Side-chain choices in a minibinder against a YCII-related protein

A methionine, flexible and hydrophobic, begins the target's chain and lies near strands bearing histidine and tyrosine side chains. The target is a YCII-related domain-containing protein from Actinacidiphila bryophytorum, or possibly one domain of it.

Target sequence: MYLVHVHLRHREGALLPIQAPSWIVDAARQADSVEHVVVHRPASATPVLGVYLLADRLEDAEQRAADLCRHVLYARPELSGWGVTDAQVPLLRFGLDG

The starting design is a helical minibinder of 90 residues: SRRRRRRRRRIRLMKRMMRRQYERLRELSSDEEEEEEVARYYRAMMRIANAAEESEDFDDDEAYDAVIEPLFGFLDAMHEMLFDLEEALQ

Predicted structure:
Amino acid sequence: MYLVHVHLRHREGALLPIQAPSWIVDAARQADSVEHVVVHRPASATPVLGVYLLADRLEDAEQRAADLCRHVLYARPELSGWGVTDAQVPLLRFGLDG
Amino acid sequence: SRRRRRRRRRIRLMKRMMRRQYERLRELSSDEEEEEEVARYYRAMMRIANAAEESEDFDDDEAYDAVIEPLFGFLDAMHEMLFDLEEALQ
């Protein structure tokens, strides 16, 4: 299991809509490999999604978390202008996968 | 089983994450009462994680989820506090 921090940013520096955290969590939970999703700093211009997912490799975890978040953002007109700027397993990953 | 072994490793990973986040929060916080409350929460969650690591029930999804969800709740709370504290210290 990996924790991936997916960094989001709006083209024009807007804040996330108040409903966006629940939309993102609901969509992400539909993916079978996702254990947990949380939205950090929802009231800022640089929110971060904490995505906990099952993957065999770090690069796969990062790619799948980024792809998931892009699909969630692209599926909703209310999230127009939002994009993924980075997706990385944070330094806290010293506990490593099996 | 492979699933049980993998899930036990996940618990070890979560324990390391929890410890690191808790220690980071303590470095940034100076509120004694809040720090004590967080310390109690941390110790309770570590107790759950330690007991789960020795558990044989990790092939059962409901038993596993009942352990994992509180641990994620702790990690989520610590991440929120860390983000807030780091912003305040800039």

Every structure here is predicted, and every statement about binding is inferred from those predictions, with nothing measured. Each mutant is made from the working design, the best so far, and compared with it. Mutations are always in the binder, and target residues are marked as such.

Problem: The starting design has no reliable pose, so the partners of Q21 in helix 1 and E80 in helix 3 are unknown. What does Q21R/E80S do?

Solution: The pair is expected to hurt and is dropped. It makes the binder's net charge more positive, but the pose remains uncertain and offers no explanation.

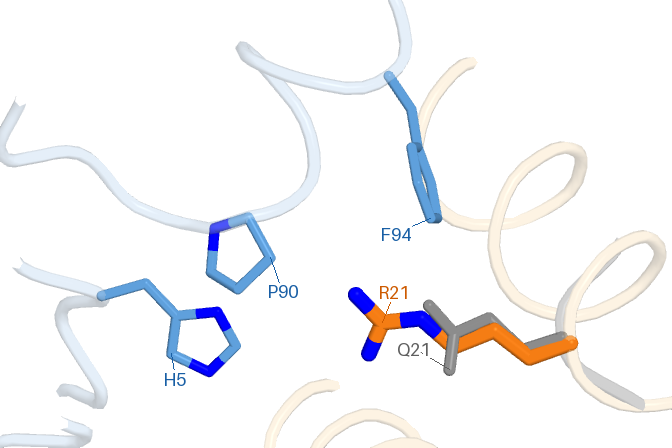
Q21R is shown with the old binder laid onto the new pose, the old side chain gray, the new one orange, and target H5, P90 and F94 blue. Only one of the repeated predictions is pictured each time, with dashes for its possible hydrogen bonds; the discussion ignores those that don't recur across predictions.

Problem: R20 in helix 1 and F83 in helix 3 likewise have no known partners. How does R20E/F83H fare?

Solution: Reversing the charge and making the ring more polar is, in combination, expected to hurt. There is still no dependable interface to interpret, and the starting design stays.

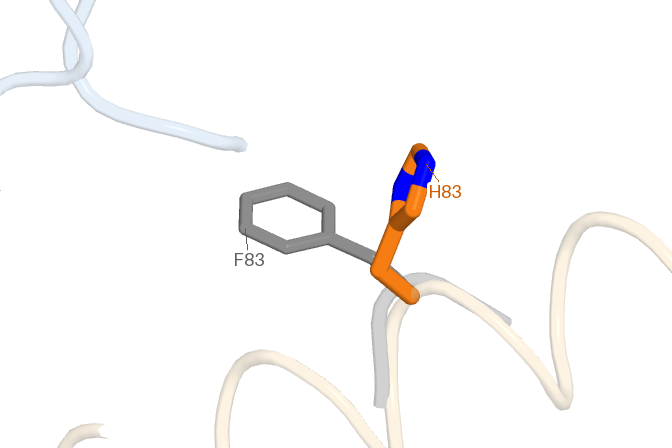
F83H is shown with the old binder overlaid on the new pose and no target residue within range.

Problem: Y64 lies in helix 3, its contacts also undefined. What follows from Y64T?

Solution: This mutation is expected to help greatly, and it enters the working design. The binder now takes a defined pose, although T64 makes no lasting target contact. The benefit is probably indirect, perhaps because a smaller side chain lets the helices settle together differently.

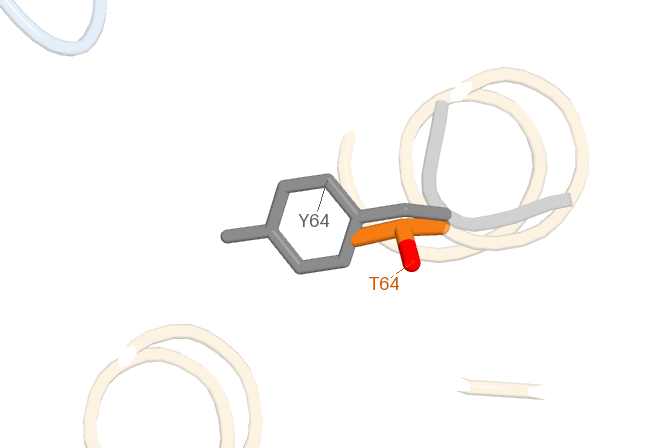
Y64T is shown with the old binder overlaid on the new pose and no target residue nearby.

Problem: M14 in helix 1 rests against target M1. What is the effect of M14I?

Solution: Isoleucine is expected to hurt, so methionine stays. I14 only grazes target M1, and binder F72 loses that partner too, although binder H79 gains hydrogen bonds to target H5 and H40. The shorter, branched side chain probably lacks methionine's reach.

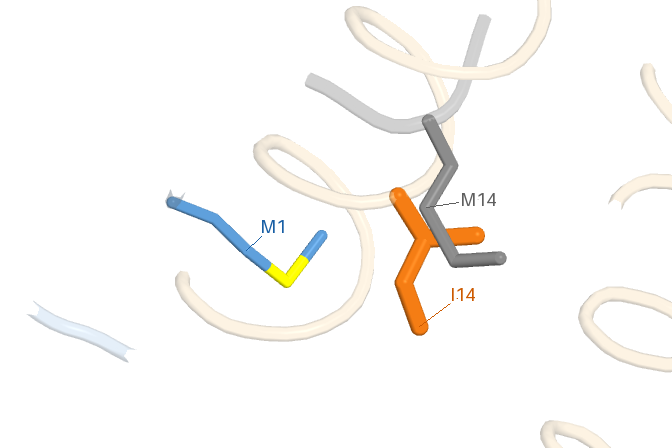
M14I is shown beside target M1.

Problem: R16 in helix 1 has no consistent target partner. What happens with R16N?

Solution: The mutation is expected to hurt and is discarded. N16 finds no partner either, and binder L13 loses contact with target M1. Asparagine is a poorer helix former than arginine and may unsettle this stretch.

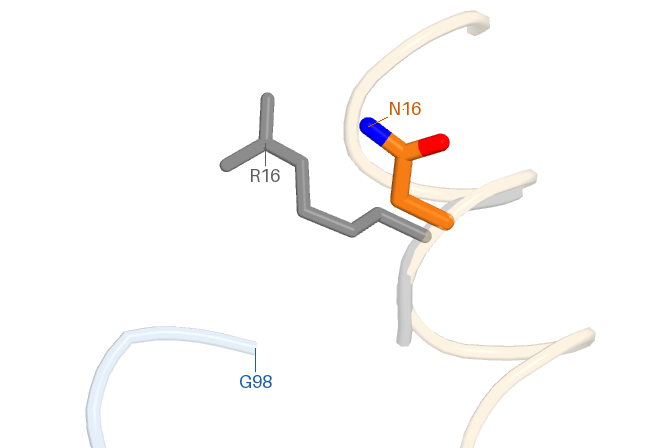
R16N appears with target G98.

Problem: In helix 3, F72 nestles among target M1, E35, H36 and Y52, while H79 lies against target L3 and H5. How does F72Q/H79S compare?

Solution: It is expected to hurt badly and is not kept. The pose shifts, Q72 retains only target H36, and binder E80 loses its hydrogen bond to target H40. New hydrogen bonds, including those from S79 to target H5 and H40, apparently cannot compensate. Lost aromatic packing is a plausible cause, but this mutant does not separate the mutations.

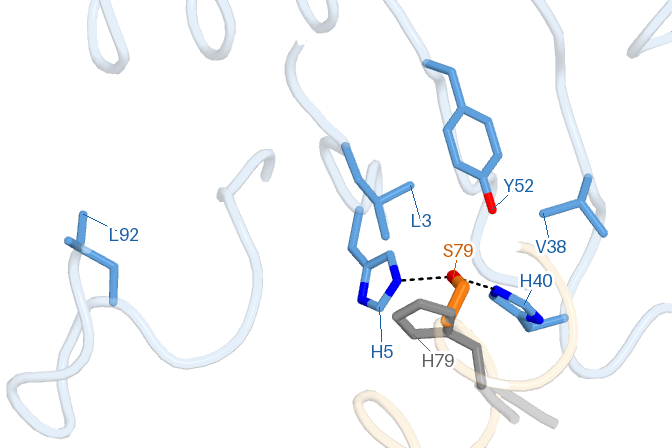
H79S is shown among target L3, H5, V38, H40, Y52 and L92.

Problem: In helix 1, R6 has no lasting target contact and Q21 brushes target L92. What does R6E/Q21I bring?

Solution: Together they are expected to hurt severely, and neither is retained. I21 merely skims target Y52, E6 has no partner, and binder F72 loses target M1. Either the charge reversal or the loss of glutamine's polar tip could be responsible.

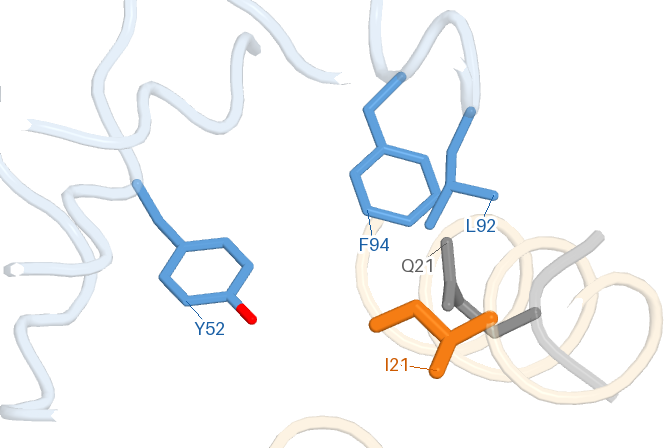
Q21I appears with target Y52, L92 and F94.

Problem: L13 leans on target M1, and R20, further along helix 1, grazes target L96. What comes of L13G/R20L?

Solution: The pair is expected to help, and both mutations join the working design. G13 has only a faint contact with target M1, as does L20 with target L91. Their neighbors gain more: R16 hydrogen-bonds to the backbone of target M1, M17 meets target Y2, and Q21 hydrogen-bonds to target Y52. Helix 1 may seat better, outweighing some lost packing along helix 3, but neither mutation can be credited alone.

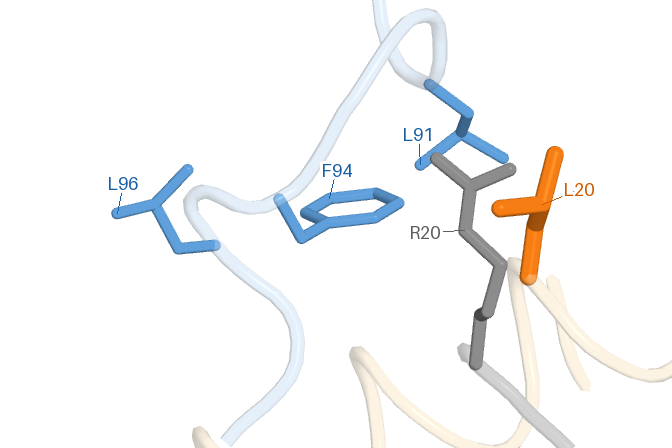
R20L is shown near target L91, F94 and L96.

Problem: H79 now touches target L3 and hydrogen-bonds to target H5. What does H79S do by itself?

Solution: It is expected to make little difference, and histidine stays. S79 hydrogen-bonds to target H40 instead, perhaps an even trade. This points to F72Q as the main liability in the earlier pair, though the working design has since changed.

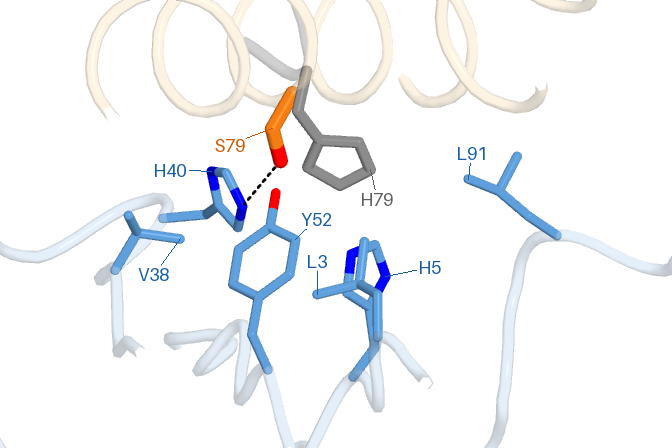
H79S appears among target L3, H5, V38, H40, Y52 and L91.

Problem: L75 in helix 3 just reaches target Y52. How does L75V fare?

Solution: Valine is expected to hurt and is rejected. It sits more fully against target Y52, which now hydrogen-bonds to binder D76 instead of Q21. Binder R16 and M17 also lose their links to target M1 and Y2, respectively, suggesting that helix 3 gains at the expense of helix 1.

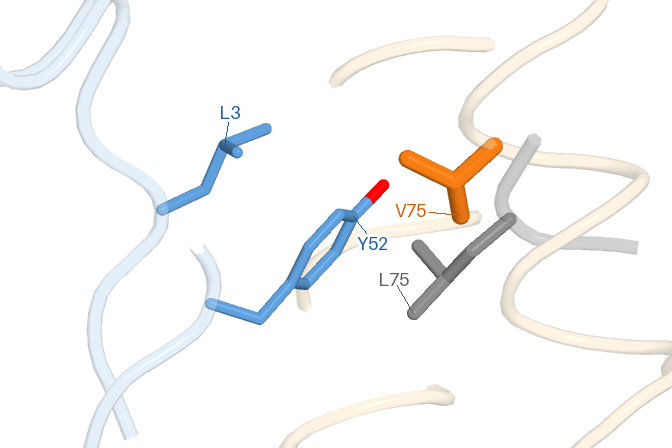
L75V is shown with target L3 and Y52.

Problem: E27 in helix 1 makes a glancing contact with target F94. What is the result of E27N?

Solution: This change is expected to hurt a great deal, so E27 remains. N27 has no regular partner, but losing so light a contact hardly explains the result. As at position 16, asparagine may weaken the helix.

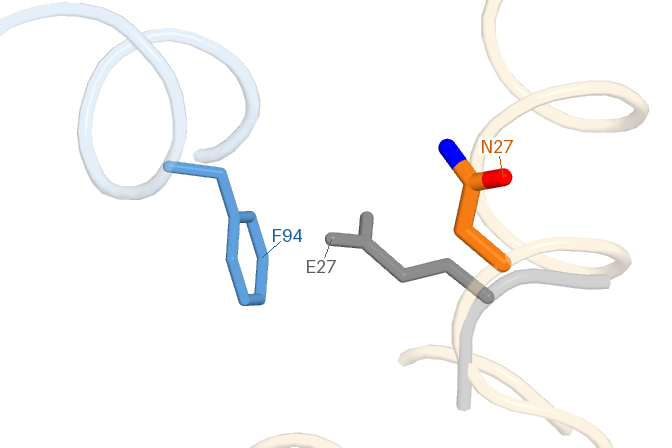
E27N appears beside target F94.

Problem: The binder's own E35, in helix 2, makes no sustained contact with the target. What does E35L do?

Solution: Leucine is expected to help and is carried forward. L35 also stays off the target, while binder M17 gains contact with target M1. An effect through the binder's fold is plausible, though the contacts do not establish one.

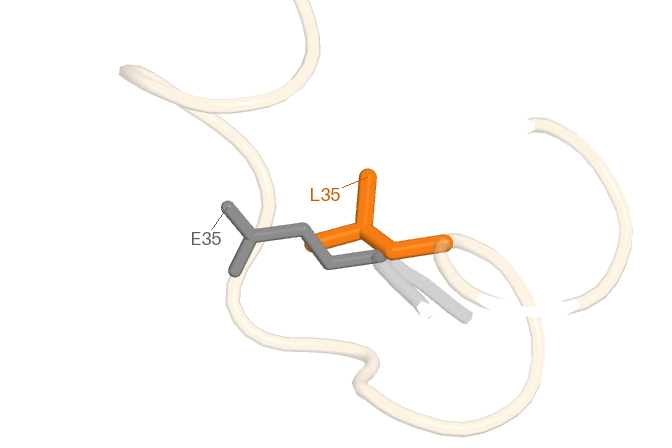
Binder mutation E35L is shown with no target residue close enough to draw.

Problem: R10 in helix 1 lies against target E35 and forms a salt bridge with it. How does R10W compare?

Solution: Tryptophan is expected to hurt greatly, and arginine stays. W10 spreads over target M1, E35, Y52, L53 and L54 but cannot form a salt bridge. Although binder R6 picks up target D32 and E35, binder M17 loses target Y2 and Y52, and Q21 loses its hydrogen bond. The bulky ring may lever the middle of the helix out of place.

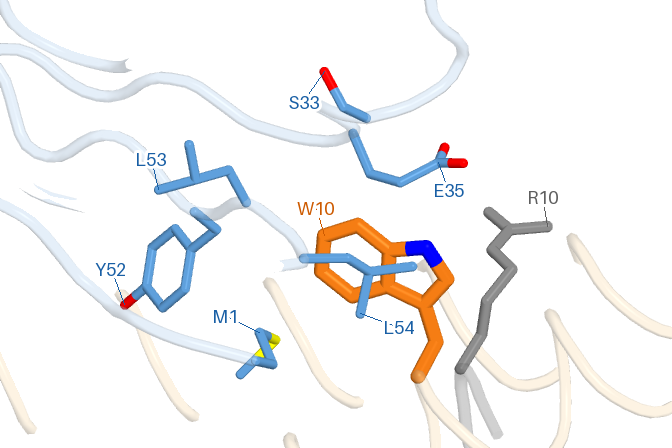
R10W is shown among target M1, S33, E35, Y52, L53 and L54.

Problem: Neither D57 in a loop nor M81 in helix 3 has a regular target partner. What follows from D57L/M81L?

Solution: Predicted binding is about unchanged, and the pair is not adopted. Neither leucine engages the target. Elsewhere, gains by binder R6 and R9 may offset the lost contact between Q21 and target L92.

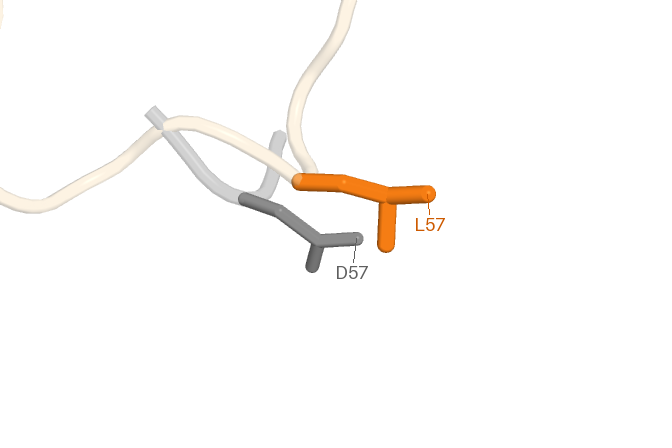
D57L appears with no target residue in range.

Problem: E23 in helix 1 and D84 in helix 3 also lack lasting target contacts. What is the effect of E23R/D84E?

Solution: These mutations are expected to hurt and are left behind. Neither new residue finds a partner, and binder Q21 and R24 both lose target L92. Another arginine in an arginine-rich helix might disturb it, but D84E could also contribute.

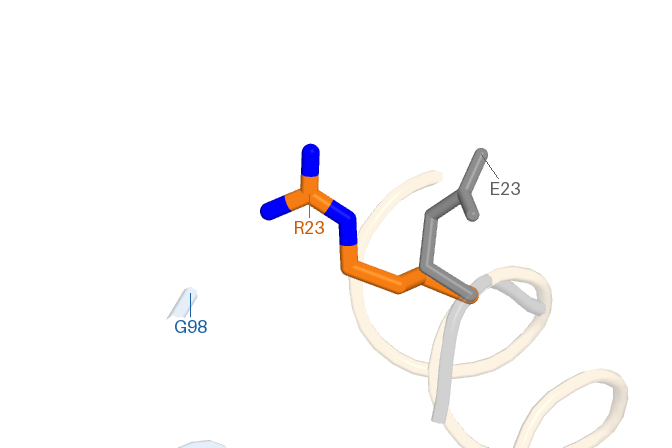
E23R is shown with target G98.

Problem: L75 still only brushes target Y52. What happens with L75M?

Solution: Methionine is expected to hurt badly, so leucine is kept. M75 presses against target Y52, while binder M17 loses target M1 and Q21 loses target L92. As with valine, fuller contact here seems to cost helix 1 some of its hold.

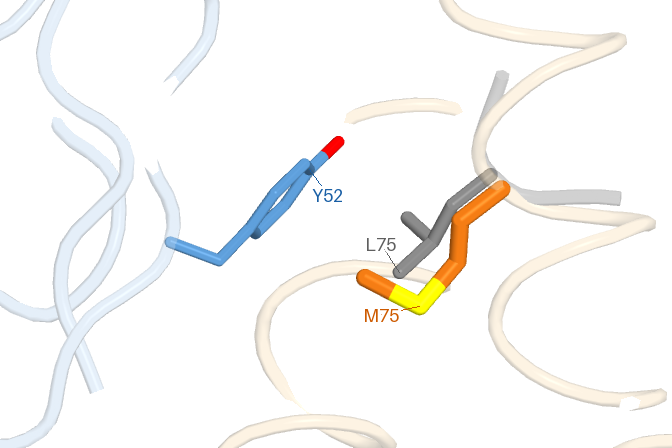
L75M appears beside target Y52.

Problem: I48 in helix 2 and T64 in helix 3 have no consistent target partners. How does I48L/T64F fare?

Solution: The combination is expected to hurt severely and is dropped. Both residues remain off the target, yet binder Q21 loses target L92 and F72 loses target M1. Trouble from an aromatic ring at position 64 would fit the Y64T result, although I48L may share the blame.

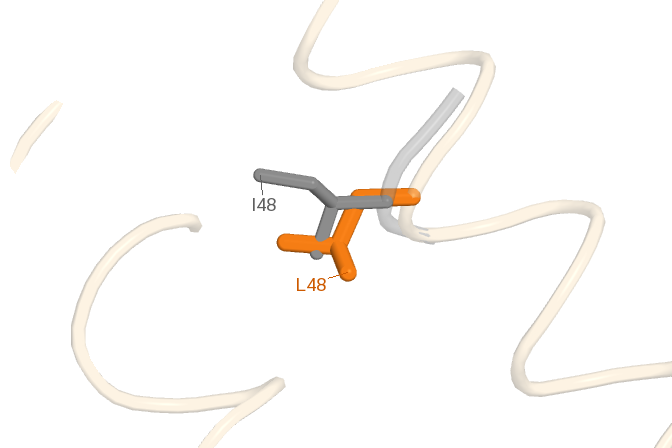
I48L is shown with no target residue nearby.

The best design overall carries L13G/R20L/E35L/Y64T. It has a confidently modelled interface and is predicted to bind far better than the start.

Final sequence: SRRRRRRRRRIRGMKRMMRLQYERLRELSSDEEELEEVARYYRAMMRIANAAEESEDFDDDEATDAVIEPLFGFLDAMHEMLFDLEEALQ

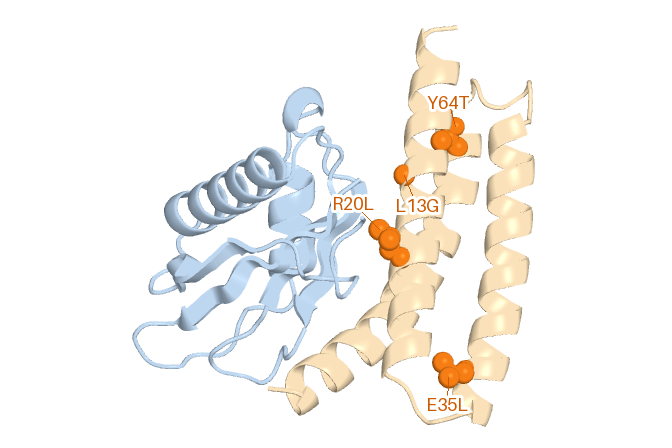
The whole final complex is shown with the target pale blue, the binder pale orange, and side chains that differ from the start as orange spheres.

The predictions favor a binder that engages this target with helices 1 and 3 together. On helix 1, they favor a positive R10 opposite target E35 and a long, flexible M14 against target M1. M17 extends that hydrophobic patch over target M1, Y2, L3 and Y52, polar Q21 hydrogen-bonds to target Y52, and R24 lies along target L92 and F94.

On helix 3, an aromatic F72 appears important for covering target M1, E35, H36 and Y52. Polar side chains meet the target's histidines: D76 pairs with target H36 and E80 with target H40, while position 79 accepts histidine or serine. F83 sits among target H5, H40, R41 and V48, and E87 forms a salt bridge with target R41. Many of these roles rest on the modelled contacts and are not tested by single mutations.

The predictions also favor G13 with L20 and, away from the interface, L35 and T64. They disfavor tryptophan at 10, isoleucine at 14, asparagine at 16 or 27, valine or methionine at 75, and probably an aromatic ring at 64. Extra contact at one position is not expected to help when it loosens the hold of helix 1 elsewhere.